# Antibody variants against an IPExxxVDY family protein

The target is an IPExxxVDY family protein from a Flavobacteriales bacterium.

Target sequence: MYTLPLKKYKSLQLEADIELDIITIHAQIPPHFMAWCLDDTFSSIFVRQPELFSVSLPKDTESNHVEYYWNDVELSGQMWLIENKGDKGFLYAPKPRPDFWILMKNMEERVELENWIKKIQSISTVQTAYIFPKSKHGKLFWLKALSHL

Starting antibody Fv, numbered sequentially along each chain: VH: DVQLQESGPSLVKPSQTLSLTCSVTGDTIANKAWSWIRKFPGNRLEYMGYVFSSARLYYNPSLKSRISITRDTSKNQYYLDLNSVTTEDTATYYCANLLRNYWGQGTLVTVSA VL: DIVLTQSPATLSVTPGNSVSLSCRASQSVQQLLHWYQQKSHESPRLLIKYASTLESGIPSRFRGRGRGTRFRLSINSVETEDFGMYFCQQLYSEPYTFGGGTKLEIK

This is the structural model for those sequences.
Amino acid sequence: MYTLPLKKYKSLQLEADIELDIITIHAQIPPHFMAWCLDDTFSSIFVRQPELFSVSLPKDTESNHVEYYWNDVELSGQMWLIENKGDKGFLYAPKPRPDFWILMKNMEERVELENWIKKIQSISTVQTAYIFPKSKHGKLFWLKALSHL
Amino acid sequence: DVQLQESGPSLVKPSQTLSLTCSVTGDTIANKAWSWIRKFPGNRLEYMGYVFSSARLYYNPSLKSRISITRDTSKNQYYLDLNSVTTEDTATYYCANLLRNYWGQGTLVTVSA
Amino acid sequence: DIVLTQSPATLSVTPGNSVSLSCRASQSVQQLLHWYQQKSHESPRLLIKYASTLESGIPSRFRGRGRGTRFRLSINSVETEDFGMYFCQQLYSEPYTFGGGTKLEIK
Repeated sequence: MYTLPLKKYKSLQLEADIELDIITIHAQIPPHFMAWCLDDTFSSIFVRQPELFSVSLPKDTESNHVEYYWNDVELSGQMWLIENKGDKGFLYAPKPRPDFWILMKNMEERVELENWIKKIQSISTVQTAYIFPKSKHGKLFWLKALSHL
Repeated sequence: DVQLQESGPSLVKPSQTLSLTCSVTGDTIANKAWSWIRKFPGNRLEYMGYVFSSARLYYNPSLKSRISITRDTSKNQYYLDLNSVTTEDTATYYCANLLRNYWGQGTLVTVSA
Repeated sequence: DIVLTQSPATLSVTPGNSVSLSCRASQSVQQLLHWYQQKSHESPRLLIKYASTLESGIPSRFRGRGRGTRFRLSINSVETEDFGMYFCQQLYSEPYTFGGGTKLEIK
């Protein structure tokens, strides 16, 4: 079996991911509490999805991850909150591992990323948060599996 | 300067509905979770539930279908309705926001014939 | 429901002495545990949030420790204003239950 070279995979992902902004969060709290804190801080409306976010990990392992979704109909914008650890593994295994992913599409009018990072970092239960650089978006093979995309 | 104030009757007859209002000033109730908590005689605290929106709320199973928590963002108020009360529902009722550490002063409701 | 068991139920202390109160959870609540003081006819007063963080305006003689299932609230050099009820509350899962309380009273 032959897989695509990494450079070609990154090329394809750059076209698919040009509209996403991505934040990682380091916080040792349950996902519903993370969603609660974010909703309180940003006036978001994260809704837990009834089905788990399912992805195929290396070693032919299917892993299920908690997912929250917010559709901002006024801006036609979308936001996902996804737990990095699932029942069978991690969406992103390299250390330092985040605990949560925030993924944003068409949220530019509502979200100023550096301000959001500062506010997330100020949440008492959050250790830190980072903007995940666009140059690394190609490493996130699971982005195409996002619901409502 | 956020203030929460409970209001409603101090005396309710058994089998009736206990209805309380929490009025919030100094902050908006929109997009936050707002709780009701009660304290029984004998200093036992019970978490009753919260409302965030009509689609996002929680009721303690111990209260089952007797409890309803609603809100009116235009008045900046949220409400407790507890149906079919008995003398065991006699308690001091508090409105609260747990993440923001906002608490009302509490209102004593006595259920008595 | 996560059950929080506080001990002792009553604690008698002479002002100036130090005390420690216990709260045990029936399952892990991580650090999502608050400590409150409640005096007669008052609303609960938050002392310690998230197990160990002192709330603004609370005297430094109060200190919280713990993670998981075992938590303690310490009061160094108890003052006369400290007498009253003390409750723990977990915020890990609904319902956000409280402990049964510890009454701190003068010896």

All structures here are computed rather than measured, so every effect on binding is a prediction.

## Light-chain L91S

Light-chain L91, in CDR-L3, rests against target F33 and W36. What happens when it becomes serine?

Predicted affinity decreases sharply, and the starting design remains the reference, the best design so far. The variant cannot be placed reliably on the target. A small, polar serine probably leaves the two aromatic side chains poorly covered.

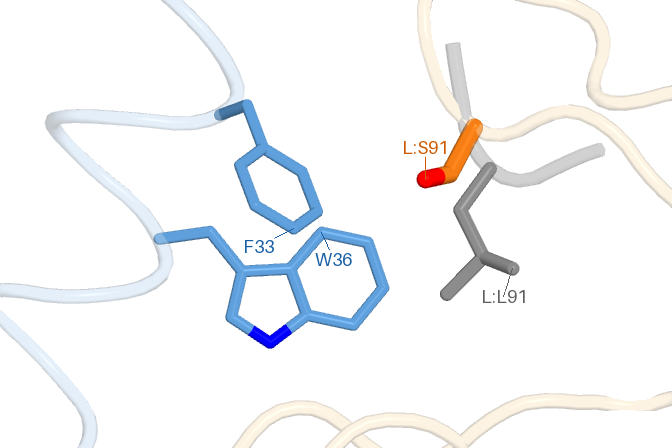
Light-chain L91S beside target F33 and W36, with the old side chain in gray, the new one in orange and target residues in blue. In every panel, a dashed line is a polar contact in that particular model; the text goes by what most predictions agree on, which may be fewer bonds.

## Heavy-chain Y50N

Heavy-chain Y50, in CDR-H2, has no consistent contact with the target. Does asparagine there make a difference?

The modelled interaction gets stronger, and this variant becomes the reference. The asparagine only grazes target W36, but its neighbours rearrange. Heavy-chain F52 switches from target D39 to W36, while D39 trades a salt bridge with heavy-chain R56 for a hydrogen bond with heavy-chain S53. Removing the bulky ring may let the loop settle against the target helix.

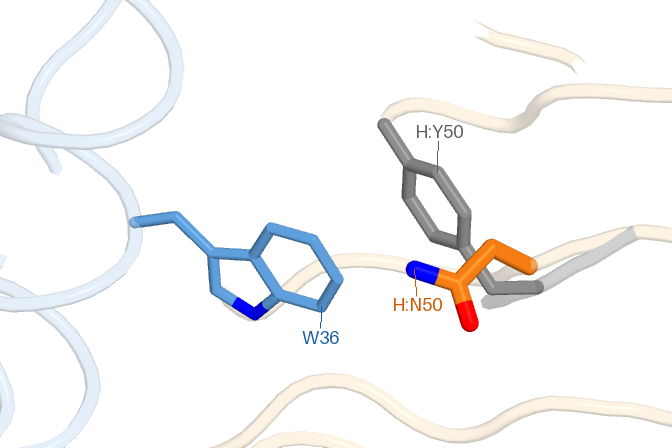
Heavy-chain Y50N with target W36.

## Light-chain Y92W+P95N

In CDR-L3, light-chain Y92 lies against target P30 and makes a backbone hydrogen bond to target H32, while light-chain P95 has no lasting contact. How do tryptophan and asparagine fare?

The pair is predicted to boost binding and is carried forward. Light-chain W92 keeps the old contacts and also reaches target Q28 and I29. Light-chain L32 gains target I29, and light-chain E94 and Y96 meet target H32. Meanwhile, light-chain L91 loses target W36, and heavy-chain R100 loses its hydrogen bond to the backbone of target D40. The larger ring plausibly covers the target loop better, though neither change is tested alone.

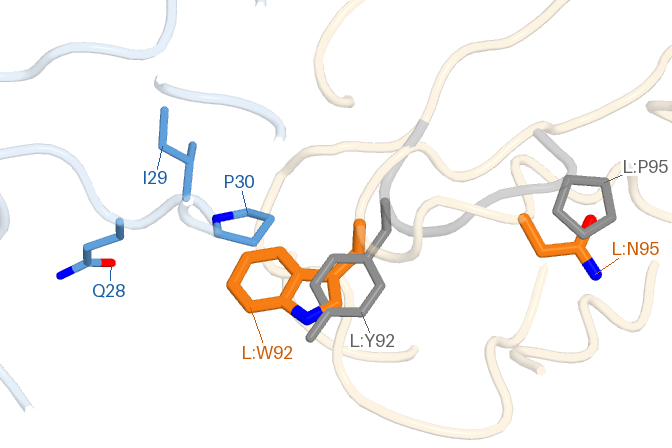
Light-chain Y92W+P95N with target Q28, I29 and P30.

## Heavy-chain R100W + light-chain Y50F

Heavy-chain R100, in CDR-H3, sits against target D40 and forms a salt bridge with it. Light-chain Y50, in CDR-L2, touches target F33, S124 and T125. What follows if they become tryptophan and phenylalanine?

The combination is predicted to be severely damaging and is dropped. No dependable bound arrangement emerges. Tryptophan cannot pair with the aspartate's charge, and phenylalanine lacks a hydroxyl to offer the two polar residues. Either loss could be responsible.

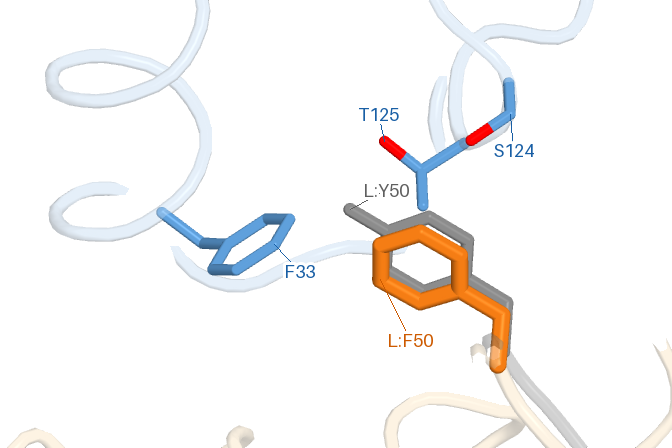
Light-chain Y50F with target F33, S124 and T125.

## Heavy-chain N31S

Heavy-chain N31, in CDR-H1, leans on target S43. What does the shorter serine do?

Predicted affinity is essentially unchanged, so the reference keeps asparagine. Serine only brushes target D39 and S43, which suggests that the original contact contributes little.

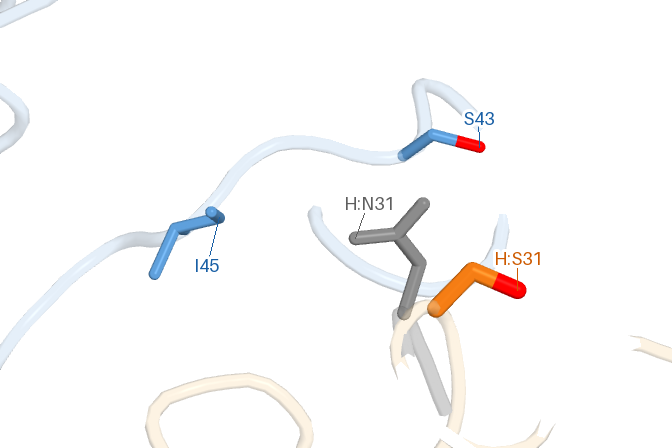
Heavy-chain N31S with target S43 and I45.

## Light-chain Q30N

Light-chain Q30, in CDR-L1, makes glancing contact with target Q28. What comes of shortening it to asparagine?

The change is predicted to be tolerated, with no clear gain, and the reference stands. Asparagine forms a hydrogen bond to the backbone of target Q28. That bond may do little more than replace one with water.

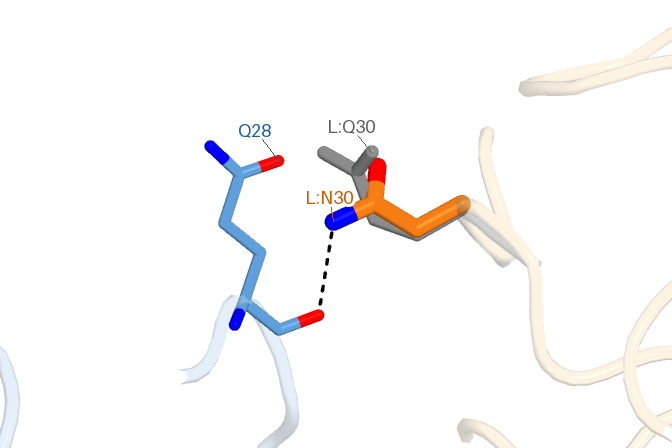
Light-chain Q30N with target Q28.

## Light-chain Y50R+W92D

Light-chain Y50 meets target F33, S124 and T125, and light-chain W92 covers target Q28, I29 and P30. How do arginine and aspartate compare with these rings?

The modelled interaction gets much weaker, and neither change is kept. Arginine hydrogen-bonds to target S124 and still touches T125, but loses F33. Aspartate retains only the backbone hydrogen bond to target H32. Lost nonpolar contact is the likely cause, although the cost cannot be divided between the changes.

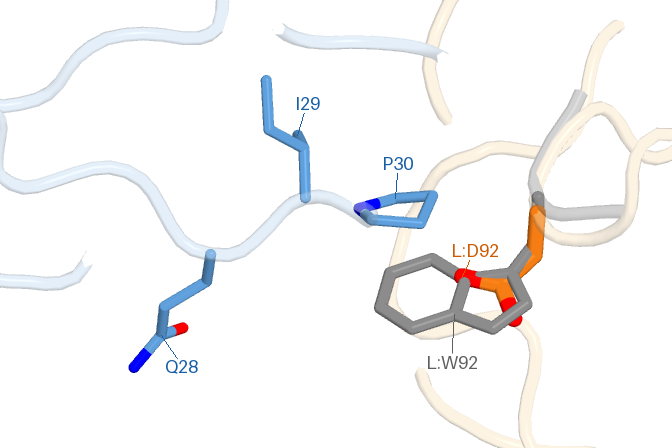
Light-chain W92D with target Q28, I29 and P30.

## Light-chain L32E

Light-chain L32, in CDR-L1, contacts target I29, P30 and F33. What is the effect of glutamate here?

It is predicted to diminish binding greatly, so leucine stays. The modelled complex is too uncertain to show new contacts. All of leucine's partners are nonpolar, and a carboxylate among them would probably shed water without finding a compensating charge.

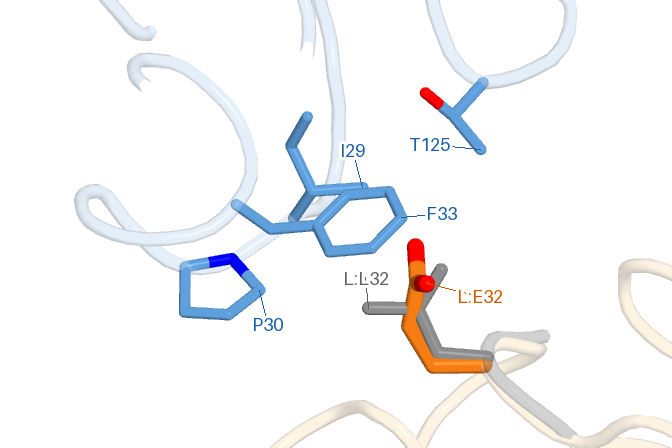
Light-chain L32E, laid onto the reference's pose, with target I29, P30, F33 and T125.

## Heavy-chain N31D + light-chain Y96F

Heavy-chain N31 touches target S43, and light-chain Y96, in CDR-L3, touches target H32 and W36. Where do aspartate and phenylalanine leave the design?

Predicted affinity stays about level, and the reference is retained. Aspartate stays against target S43 and adds a hydrogen bond to it. Phenylalanine keeps target W36 but loses H32, and the bond from heavy-chain S53 to target D39 disappears. These gains and losses may cancel, or each may be small.

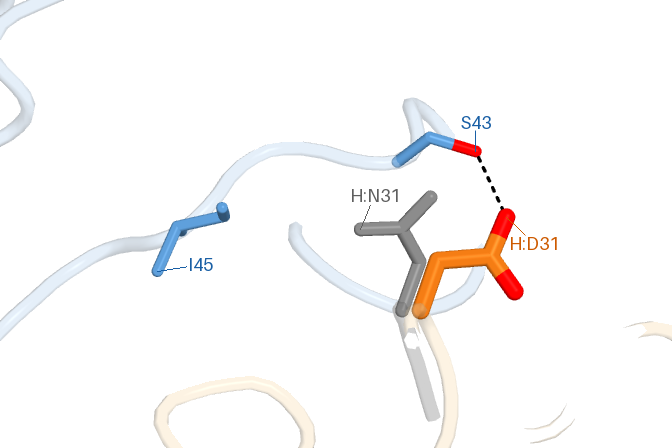
Heavy-chain N31D with target S43 and I45.

## Heavy-chain L98D

Heavy-chain L98, in CDR-H3, only skims target W36. Does it matter if aspartate takes its place?

Predicted affinity decreases steeply, and the change is discarded. The variant has no convincing placement on the target, and leucine's faint contact does not explain so large an effect. Leucine may support the shape of CDR-H3, or the new charge may be repelled by nearby target D40.

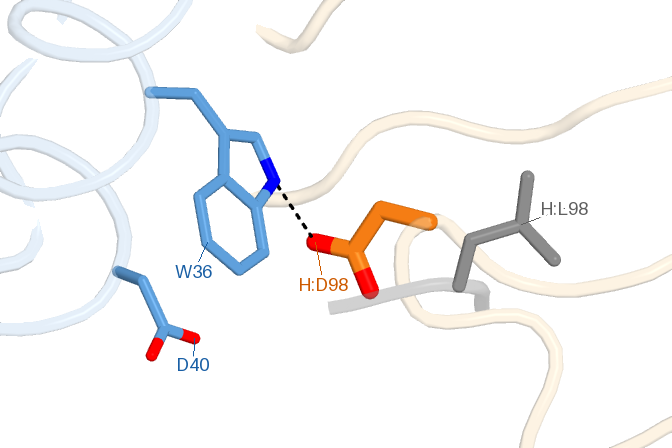
Heavy-chain L98D with target W36 and D40.

## Light-chain Q30N+Y96P

Light-chain Q30 just reaches target Q28, while light-chain Y96 lies against target H32 and W36. What results from combining asparagine at the first site with proline at the second?

Together they are predicted to strengthen binding, and both enter the reference. Asparagine hydrogen-bonds to target Q28, proline makes no persistent contact, and heavy-chain R100 regains its bond to the backbone of target D40. Since light-chain Q30N alone is neutral, the proline appears to matter, by itself or in combination. It may reshape or stiffen CDR-L3.

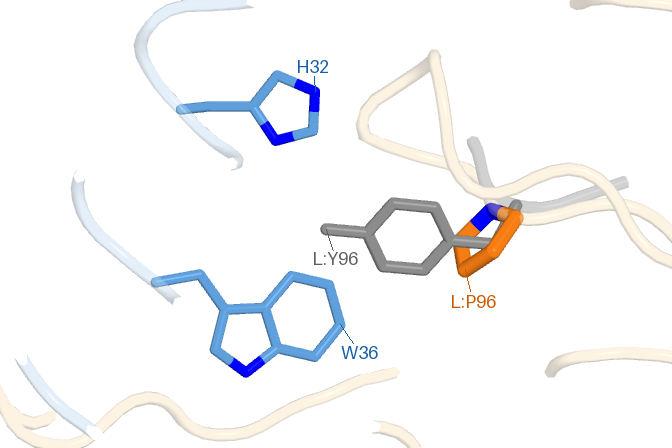
Light-chain Y96P with target H32 and W36.

## Heavy-chain F52I

Heavy-chain F52, in CDR-H2, rests on target W36. How does isoleucine, also hydrophobic, compare?

It is predicted to weaken binding, so phenylalanine remains. Isoleucine makes only marginal contact with target W36 and D39. Heavy-chain R56 gains a salt bridge to target D39 and a hydrogen bond to the backbone of target F46, but heavy-chain S53 loses D39 and heavy-chain L99 loses target C37. A flat ring probably fits the tryptophan better than a branched side chain does.

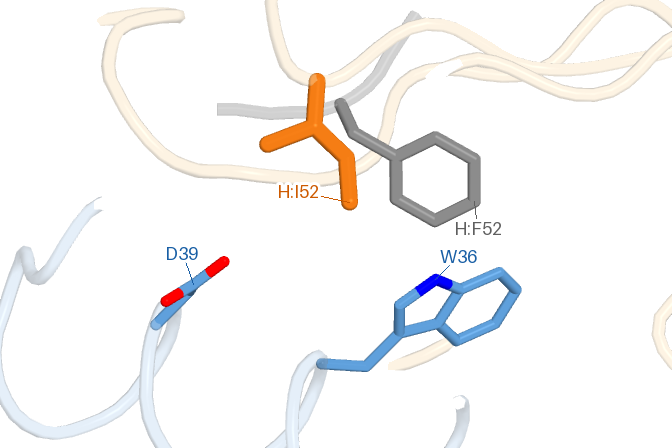
Heavy-chain F52I with target W36 and D39.

## Heavy-chain K32E+R100P

Heavy-chain K32, in CDR-H1, lightly touches target D40, which heavy-chain R100 engages through a salt bridge and a hydrogen bond to its backbone. What happens with glutamate and proline in their places?

The modelled interaction gets far weaker, leaving the reference as it is. Neither new residue holds a contact, and the antibody shifts on the target. Among other rearrangements, heavy-chain Y47 replaces heavy-chain A33 against target W36, and heavy-chain S53 moves from target D39 to S43. Turning a positive patch negative beside an aspartate is a likely penalty, and proline may also distort CDR-H3.

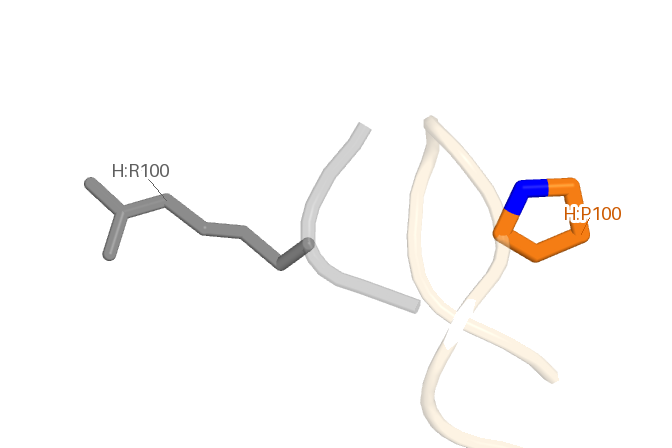
Heavy-chain R100P, with the reference laid onto the new pose and no target residue close enough to draw.

## Heavy-chain S53G + light-chain L91V

Heavy-chain S53, in CDR-H2, hydrogen-bonds to target D39, and light-chain L91 touches target F33. What does trimming them to glycine and valine do?

The pair is predicted to weaken binding substantially and is not adopted. Glycine loses target D39, valine still reaches F33, and light-chain N30 gains a bond to the backbone of target Q28. The missing serine bond, a floppier loop or a looser fit by valine could each contribute.

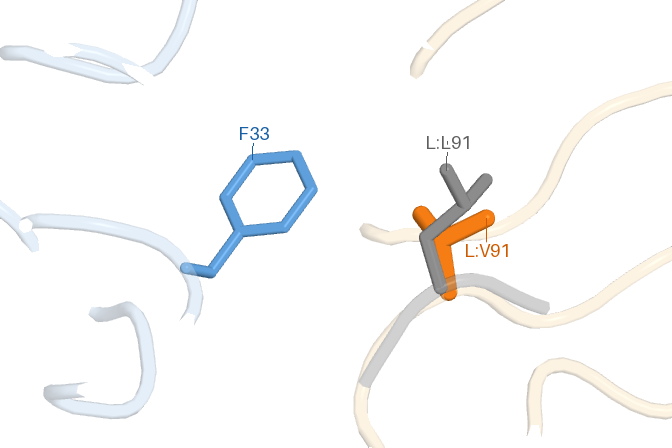
Light-chain L91V with target F33.

## Heavy-chain S53K+R100L

Heavy-chain S53 and R100 bond to target D39 and D40, respectively. What if the first becomes lysine and the second leucine?

Predicted affinity decreases, and the reference holds. Lysine hydrogen-bonds to the backbone of target D39, F42 and S44 and lies along D39 and I45, while leucine makes no stable contact. Heavy-chain K32 and R56 and light-chain N30 gain contacts, but heavy-chain N31, A33 and L99 lose target S43, W36 and C37, respectively. The gains seem unable to offset these losses and that of the arginine's salt bridge, though lysine alone is untested.

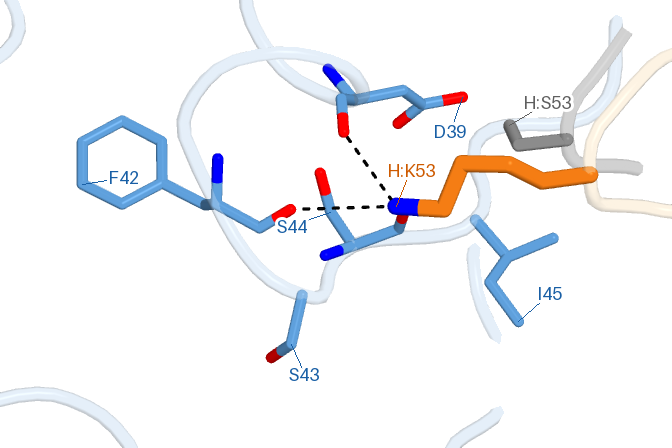
Heavy-chain S53K with target D39, F42, S43, S44 and I45.

## Heavy-chain Y50N + light-chain Q30N+Y92W+P95N+Y96P

The best design overall carries these five changes, and its modelled interaction is much stronger than that of the starting antibody. Its interface is predicted with confidence.

Final sequence: VH: DVQLQESGPSLVKPSQTLSLTCSVTGDTIANKAWSWIRKFPGNRLEYMGNVFSSARLYYNPSLKSRISITRDTSKNQYYLDLNSVTTEDTATYYCANLLRNYWGQGTLVTVSA VL: DIVLTQSPATLSVTPGNSVSLSCRASQSVNQLLHWYQQKSHESPRLLIKYASTLESGIPSRFRGRGRGTRFRLSINSVETEDFGMYFCQQLWSENPTFGGGTKLEIK

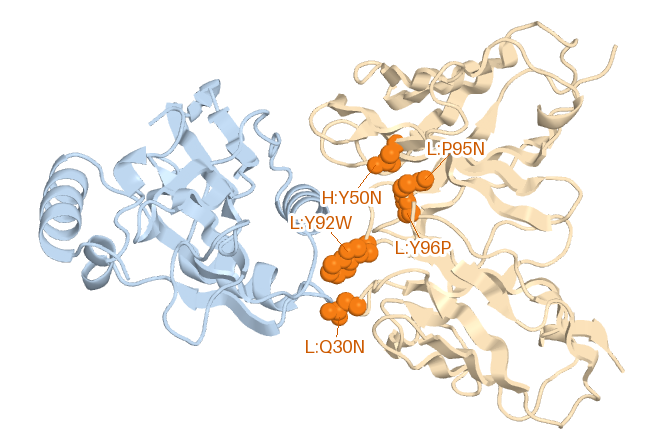
The final complex, with the target in pale blue, the antibody in pale orange and the side chains that differ from the start as orange spheres.

## What this target wants from a binder

The predictions favor nonpolar cover for target F33 and W36 and the adjoining loop residues I29 and P30. Heavy-chain L99 spans the helix, heavy-chain A33 and F52 meet target W36, and light-chain L32, Y50 and L91 surround target F33. Leucine suits light-chain positions 32 and 91. Aromatic rings are favored at heavy-chain 52 and, judging from paired changes, at light-chain 50 and at light-chain 92, where tryptophan covers the target loop.

At the acidic end of the helix, the models favor a hydrogen-bond donor at heavy-chain 53 for target D39 and arginine at heavy-chain 100 for target D40. Every variant that replaces either residue has lower predicted affinity, although each also carries a second change.

Positions with little direct contact matter too. The predictions prefer asparagine to tyrosine at heavy-chain 50, leucine to aspartate at heavy-chain 98, and proline at light-chain 96 alongside light-chain N30. Heavy-chain 31, by contrast, accepts other small polar residues. The models argue against putting charged or small polar side chains on the hydrophobic patch, removing positive charge near target D40, and giving up aromatic contact merely to gain a hydrogen bond or salt bridge.